A glutamate stands among isoleucines on one helix of this site, an acidic side chain in otherwise greasy company, with a second helix and a loop nearby. The target was the regulatory protein RecX from Bifidobacterium, and the binder was a nanobody, numbered sequentially along its chain rather than by an antibody scheme. Every structure and effect reported here came from a computational prediction of the interface, and none was measured.

Target sequence: MISAEDFLKSNPIRLPETGEPEPGAPAQDGDGDSSDQGNRIDSQERGRTRFKRKGRRAYPVHQPKAGGFGASDMAAKEVRPDADSVDACREAALTLLDASARSSGTLAQRLSNKGFTGPTIEQVITRLTQLGLLDDRRYAQDLLRSCLHRTMGERGALNEMTRKGLDRSLSEDVIARAAEEGLFVDSAYELGRKVAKRTEGLAPDVRRRRLWGAGSRKGHNPSLLIQVANDLLADSDTDV

Starting nanobody: EVQLVESGGGLVQAGGSLRLSCVASGITVDNIFRAWYRQPPGNERDWVATILSSFEIYADSVKGRFTVSRDNAKNTLYLQMNSLEPEDTATYYCWDTQRKIWGQGTLVTVSS

Predicted complex (target, then binder):
Amino acid sequence: MISAEDFLKSNPIRLPETGEPEPGAPAQDGDGDSSDQGNRIDSQERGRTRFKRKGRRAYPVHQPKAGGFGASDMAAKEVRPDADSVDACREAALTLLDASARSSGTLAQRLSNKGFTGPTIEQVITRLTQLGLLDDRRYAQDLLRSCLHRTMGERGALNEMTRKGLDRSLSEDVIARAAEEGLFVDSAYELGRKVAKRTEGLAPDVRRRRLWGAGSRKGHNPSLLIQVANDLLADSDTDV
Amino acid sequence: EVQLVESGGGLVQAGGSLRLSCVASGITVDNIFRAWYRQPPGNERDWVATILSSFEIYADSVKGRFTVSRDNAKNTLYLQMNSLEPEDTATYYCWDTQRKIWGQGTLVTVSS
Repeated sequence: MISAEDFLKSNPIRLPETGEPEPGAPAQDGDGDSSDQGNRIDSQERGRTRFKRKGRRAYPVHQPKAGGFGASDMAAKEVRPDADSVDACREAALTLLDASARSSGTLAQRLSNKGFTGPTIEQVITRLTQLGLLDDRRYAQDLLRSCLHRTMGERGALNEMTRKGLDRSLSEDVIARAAEEGLFVDSAYELGRKVAKRTEGLAPDVRRRRLWGAGSRKGHNPSLLIQVANDLLADSDTDV
Repeated sequence: EVQLVESGGGLVQAGGSLRLSCVASGITVDNIFRAWYRQPPGNERDWVATILSSFEIYADSVKGRFTVSRDNAKNTLYLQMNSLEPEDTATYYCWDTQRKIWGQGTLVTVSS
């Protein structure tokens, strides 16, 4: 069975990074995809519960009337004079892509934030996809390799793809193919080996809790984490 | 061959809601770039909203009131229109940017 580390060795990746220059990834096969990147990046993840506090005993003192501060993206975006210029939008798009690889969804959001109109953005992104300078499937596959290198699980990889503006259907397809190849099982065992090494000498229940915490943060399947713990951290049999 | 067919238009009172559909036939692609446009009576066609891959963008006049979405399994693009105003009265069209194809349009009338 090939580990996630061996898989990454055979399939080098180009990672998008926050901010600073990322390796460009022009690719053919451009089929753009769509997804909601706007302000819903975490909307699927409604942390749950919060206690409602009817009594005002707690700390409402820190609840100034929040309505006063104009929201994060102030209701009015600035309108640029060249909002309909395809040439200006294309130059902005190429500058963004030169700085880092991006999904078409993230690129569209950035161009919208710069004040370009939807029709202008559509035309530019359509053309860049036809030229192979945008390729969301290739970007998703590269992002997945990065996720596996960081020993992430299926949910972790899906969350990362959503955060990076990838279409949900495309993301699920890329992840499903990797799951069929056993890559997330390999990723979980790689995490387990790292935890086992760093928790040598600790009590068995502490080692299991450390693996559970790390694996949950990385989005691994809970049943798989239990299996990994049983295989790699069960060393307290005195009779065997 | 590709066709876009809009439906769901009609008469609605101001403040009401309506949901438009645009069904694409002749293609089955997951990542169709599609947009909604509208043509008010006696005026030119105006852009309303676009869905690209993972991104939605709206004209300022409808932002916060309209929501575009899609169902890839049904090859359908939706426009949910809330808090409708008489100025929203128009024929609404679906547009496929890659193929440069319009639908036939569906009329929305918002009465005061």

In the starting model, T50 of CDR2 and T97 of CDR3 both hydrogen-bonded to the target's glutamate, E122. Along the same helix, the binder's F33 lay against I125, W47 against G118 and P119, and I57 against G118. Its F55 covered A108, Q109 and S112 on the second helix. All substitutions below were made in the binder.

## Candidate 1: L52I

Taken on its own, L52I appeared to favor predicted binding by a large margin. In CDR2, L52 had only grazed the target's A108 and I125. I52 packed against both and against S104, and in the shifted pose the binder's I57 also reached I121. Isoleucine is the same size as leucine but branches nearer the backbone, so the gain probably came from a better fit between the two helices. This became the current lead.

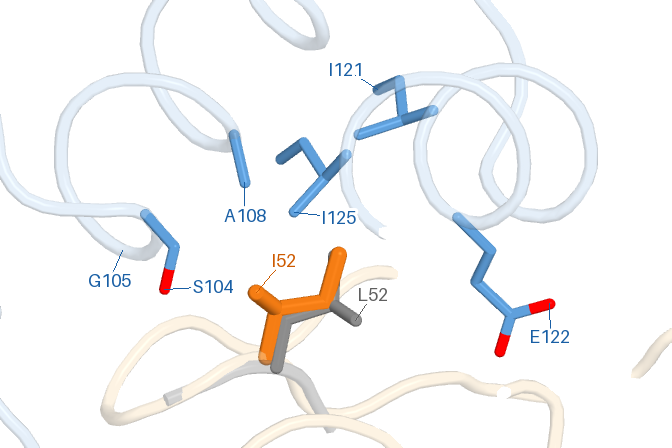
L52I near target S104, A108, I121, E122 and I125, with the old binder laid onto the new pose, the old side chain gray, the new one orange and target residues blue. Only one of the repeated predictions is pictured each time, with dashes for its possible hydrogen bonds; the discussion ignores those that don't recur across predictions.

## Candidate 2: N31G/I57V

In the N31G/I57V variant, predicted recognition of the target was about equal to that of the current lead. Position 31 in CDR1 made no steady contact as either residue. I57 had rested on the target's G118 and I121, whereas the shorter valine only skimmed K77, S112 and G118. That packing seemed dispensable in this pairing, but neither substitution was kept.

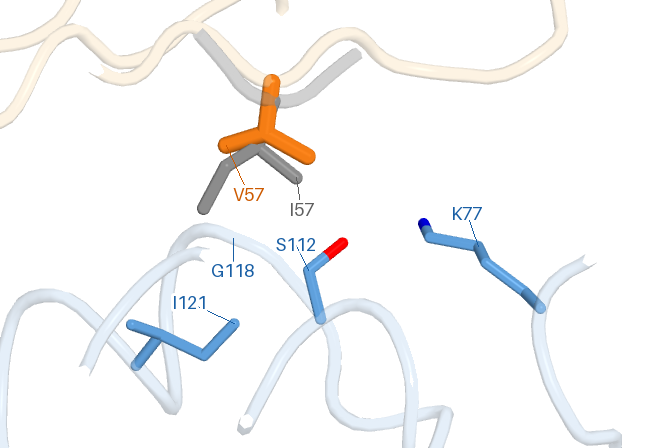
I57V with target K77, S112, G118 and I121.

## Candidate 3: S53A/T97S

S53A/T97S was predicted to stabilize the complex. In CDR2, S53 had hydrogen-bonded to the target's S104 and D136; alanine gave up those bonds and settled against D167 in the loop. In CDR3, S97 kept the threonine's bond to E122 and added one to T126, perhaps because the hydroxyl could orient more freely without a neighboring methyl. The two effects could not be separated, and both substitutions entered the current lead.

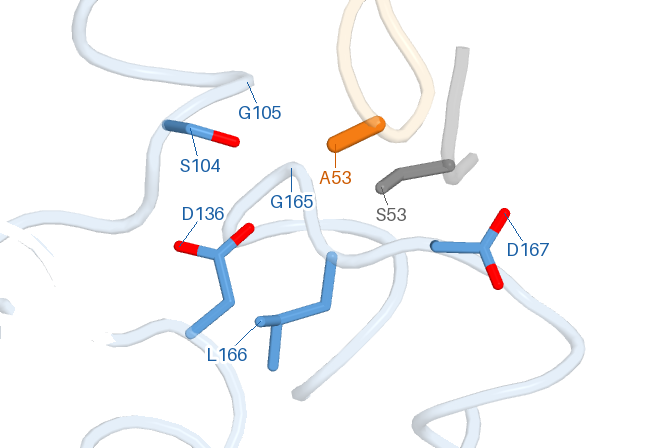
S53A with target S104, D136, D167 and their neighbors.

## Candidate 4: F33N/S54N/Q98Y

With F33N/S54N/Q98Y in place, the binder outperformed the current lead in the model. F33 in CDR1 had packed on the target's S104, I125 and T129, while asparagine only brushed that area. In CDR2, N54 traded the serine's hydrogen bond to the G165 backbone for bonds to the backbones of T162 and L166, and packed on G165 and L166. In CDR3, Y98 turned the glutamine's glancing contact with T126, T129 and Q130 into full packing, and its backbone bonded to Q130.

The binder's I52 also gained I121 and E122. A longer polar reach into the loop and a broad ring on the helix plausibly outweighed the lost phenylalanine, though no single substitution could be credited. All three were carried forward.

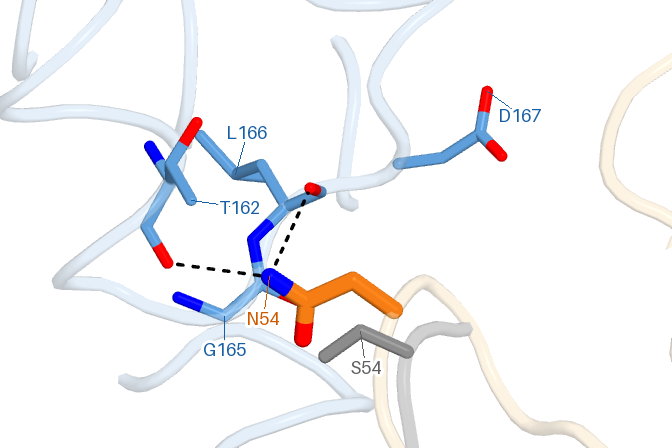
S54N with target T162, G165, L166 and D167.

## Candidate 5: N31S/T50V

Between the current lead and the N31S/T50V variant, neither was clearly the better predicted binder. S31 lost the asparagine's faint contact with the target's D167 and L170. Valine, which is shaped like threonine but has no hydroxyl, still packed on E122 from position 50 without bonding to it. That hydrogen bond therefore looked expendable, and the current lead stood.

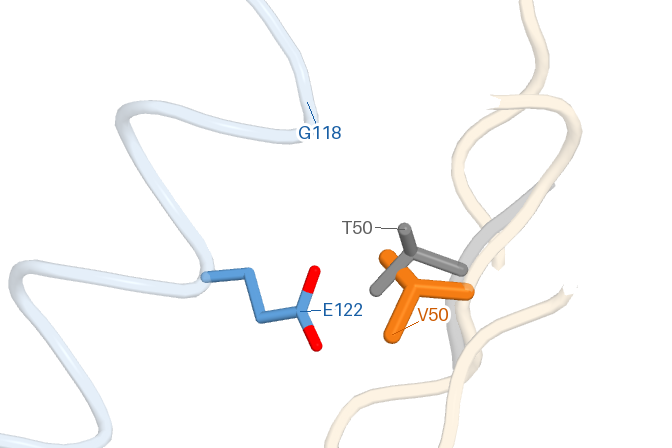
T50V with target G118 and E122.

## Candidate 6: A53V/S97N

Given A53V/S97N, the model expected diminished binding. A53 had sat lightly among the target's S104, G105, D136 and residues 165 to 167, whereas valine pressed on G105 and D167. N97 still bonded to T126 but no longer to E122.

The binder's I32 gained D167, but T50 lost its bond to E122, and N54 lost both its bond to T162 and its packing on G165. Extra bulk at either substituted position may have nudged CDR2 off its seat. The pair was dropped.

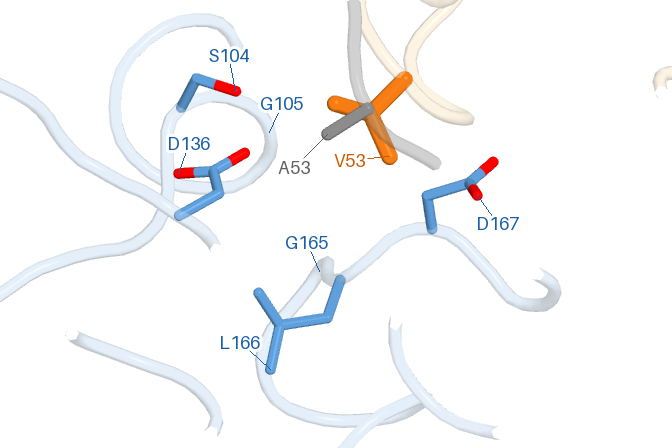
A53V with target S104, G105, D136 and G165 to D167.

## Candidate 7: N33L/F55L/S97T

Taken together, N33L/F55L/S97T appeared to disfavor predicted binding. L33 packed on the target's E122 and I125, but L55 kept only A108 and Q109 from the phenylalanine's patch. T97 touched T126 without either of the serine's hydrogen bonds.

Although the binder's Y37 found a bond to E122, I52 came away from I121 and E122, and N54 lost its bond to L166. The cost may have lain in this loosening of CDR2, but it could not be assigned to one substitution. None was kept.

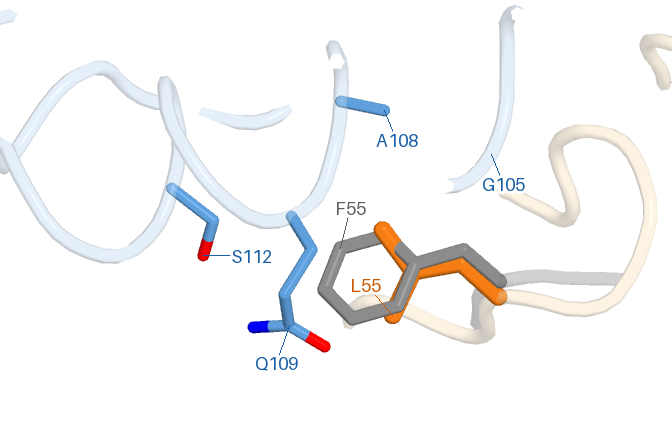
F55L with target G105, A108, Q109 and S112.

## Candidate 8: F55V

In the F55V variant, modelled recognition was roughly level with the current lead. Valine held the target's G105 and Q109 but gave up A108 and S112. The binder also lost the T50 bond to E122 and the I57 contact with G118. The contacts did not explain why this cost so little, but the result suggested that position 55 did not need a ring, and that F55L alone was a doubtful explanation for the previous candidate. F55 stayed.

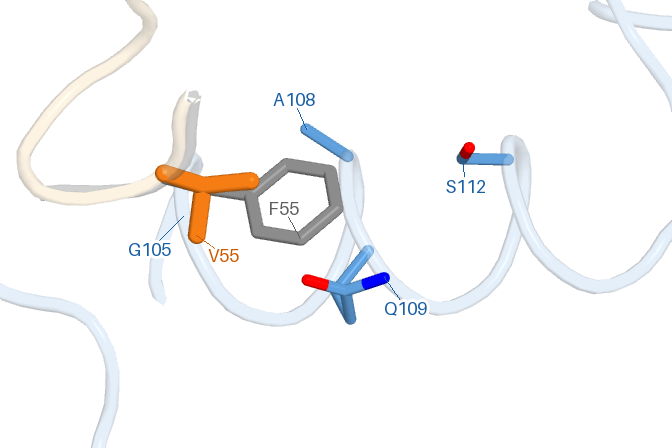
F55V with target G105, A108, Q109 and S112.

## Candidate 9: I52F/I57Y/Y98L

I52F/I57Y/Y98L was predicted to destabilize the complex severely. The model could not place this binder with confidence, so there were no new contacts to read. In the current lead, I52 fitted among the target's S104, A108, I121, E122 and I125, with I57 on G118 and I121 and Y98 on T126, T129 and Q130. Two new rings could have crowded CDR2 while leucine covered less of the helix, but this remained conjecture. The set was discarded.

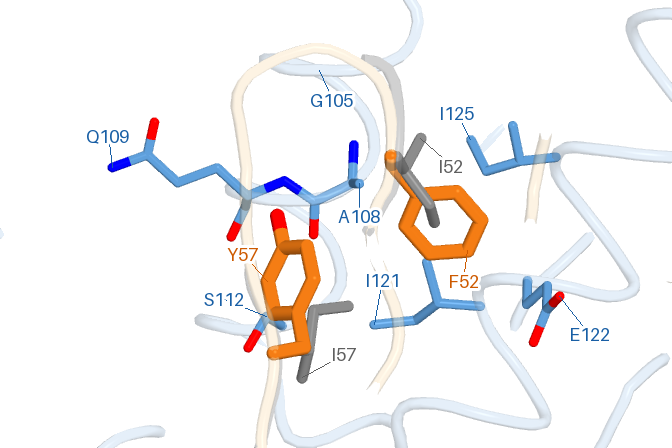
I52F and I57Y laid onto the earlier design's pose, near target A108, Q109, S112, I121, E122 and I125.

## Candidate 10: A35S/T50D/Y98L

With A35S/T50D/Y98L in place, the binder fell far below the current lead in the prediction, again without a reliable pose. A35 in CDR1 had been at the fringe of the target's E122, and T50 had bonded to it. Since valine was tolerated at 50, repulsion between aspartate and glutamate was a likelier cause than the missing hydroxyl. However, Y98L was common to this candidate and the last, and could have contributed to both results. Nothing was retained.

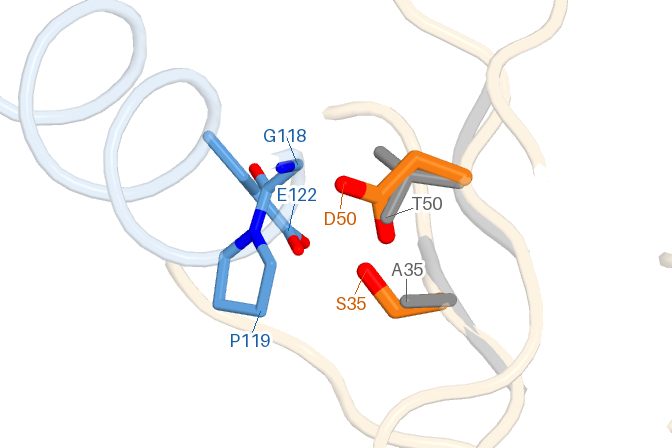
T50D and A35S laid onto the earlier design's pose, near target G118, P119 and E122.

## Candidate 11: N31E/R34M

Of the current lead and the N31E/R34M variant, the model preferred neither. E31 made no steady contact, and M34 in CDR1 only grazed the target's E122, as arginine had. The binder's N72 gained a hydrogen bond to S169 while T50 lost its bond to E122. The positive charge at 34 apparently contributed little despite the nearby acid. The current lead was unchanged.

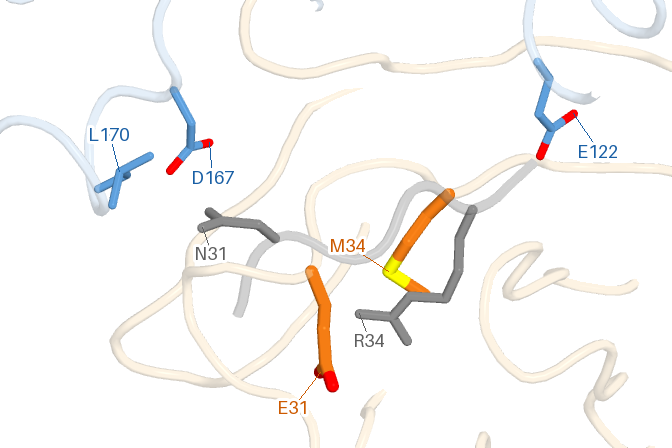
N31E and R34M with target E122, D167 and L170.

## Candidate 12: N31I/R34K/W95Y

Given N31I/R34K/W95Y, the model expected essentially unaltered binding. I31 found no lasting partner, and K34 and CDR3's Y95 remained at the margin of the target's E122, like the residues they replaced. The pose held, although the binder's I52 lost contact with I121. These positions seemed too peripheral to matter much, and the substitutions were not adopted.

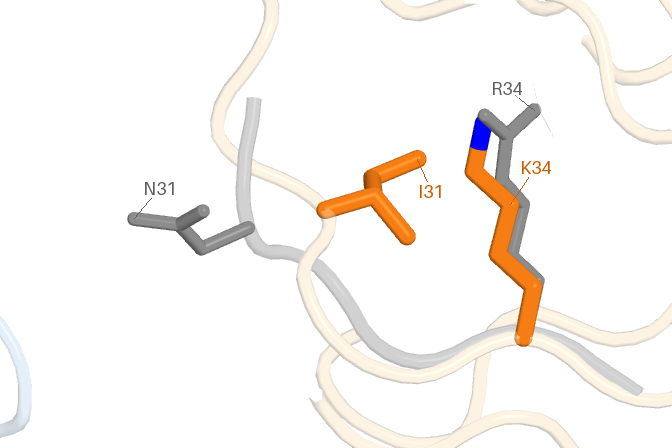
N31I and R34K with the old binder laid onto the new pose and no target residue close enough to draw.

## Candidate 13: N33S/I57Y

As a pair, N33S/I57Y appeared to weaken predicted binding. S33 gained a hydrogen bond to the target's E122. Y57 left the isoleucine's place on G118 and I121 for the other helix, packing on A108 and S112 and bonding to the Q109 backbone.

The binder made further new contacts, I32 with D136, N54 with the R168 backbone and F55 with G165, but I52 lost S104, I121 and I125. The tyrosine may have pulled CDR2 out of register, giving up more at I52 than the new bonds returned. Neither substitution was kept.

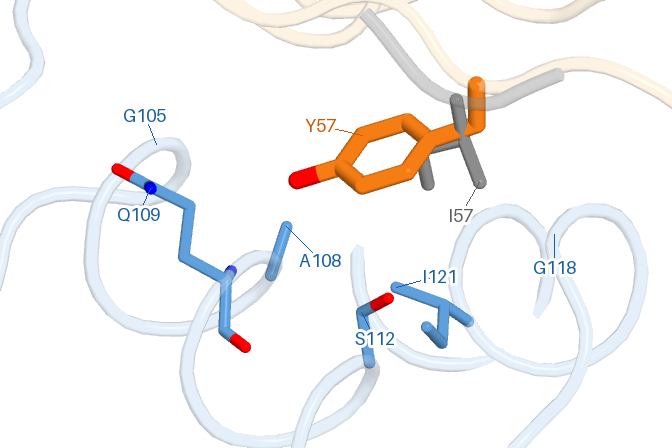
I57Y with target A108, Q109, S112, G118 and I121.

## Candidate 14: S97G

In the S97G variant, computed recognition was close to that of the current lead. Glycine lost the serine's hydrogen bonds to the target's E122 and T126 and hardly touched either, and the binder's T50 lost its E122 bond too. These bonds thus seemed to add little on balance. Smallness may have mattered more at 97, since the larger asparagine and threonine each appeared in a variant that fell behind the serine design. S97 was retained.

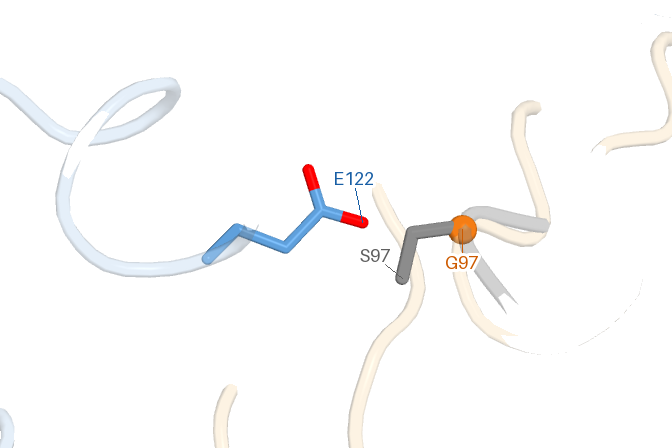
S97G beside target E122, with the old binder laid onto the new pose.

## Candidate 15: R34K

R34K was predicted to leave the stability of the complex about unchanged. The pose shifted, but lysine, like arginine, made only marginal contact with the target's E122. This agreed with the earlier methionine and lysine variants at this position, and R34 stayed.

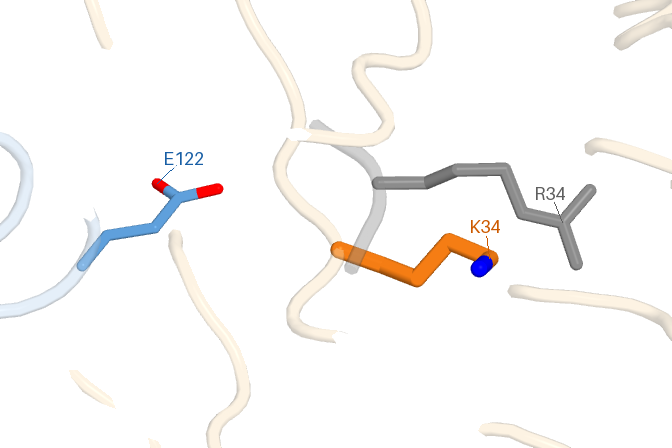
R34K with target E122.

## The final design

Candidate 4 was the best design overall. It carried F33N/L52I/S53A/S54N/T97S/Q98Y, had a confidently modelled interface, and was predicted to bind far better than the starting nanobody.

Final sequence: EVQLVESGGGLVQAGGSLRLSCVASGITVDNINRAWYRQPPGNERDWVATIIANFEIYADSVKGRFTVSRDNAKNTLYLQMNSLEPEDTATYYCWDSYRKIWGQGTLVTVSS

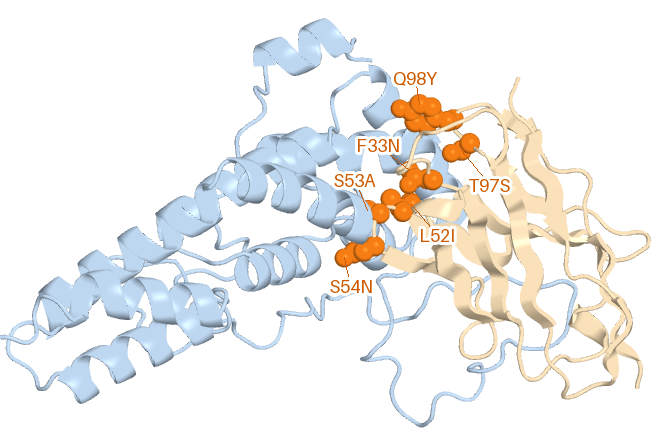
The whole final complex, with the target pale blue, the binder pale orange and the side chains that differ from the start as orange spheres.

## What the target wants

The predictions favored a compact, branched hydrophobic residue at binder position 52, set between the target's S104 and A108 on one helix and I121, E122 and I125 on the other. L52I was the only gain traced to a single substitution. The best design also had alanine at 53, an asparagine at 54 bonding to the loop backbone, a small residue at 97, and a tyrosine at 98 lying over T126, T129 and Q130, although each arrived with other changes.

Hydrophobic side chains at 55 and 57 completed the CDR2 surface, and valine was tolerated at each. Positions 31 and 34 accepted varied chemistry without predicted gain. In the framework, W47 covered the target's G118 and P119, R70 formed a salt bridge with D167, and N72 bonded to D167 and packed on S169. The binder's K63 sat near the like-charged target K77. None of these framework positions was varied.

The predictions gave little reward for hydrogen bonds to E122, prominent as it was. With the caution that each came from a combined change, they argued against an acid at 50, aromatic rings at 52 or 57, added bulk at 53 or 97, and leucine in place of Y98. Above all, they favored keeping I52 seated between the helices.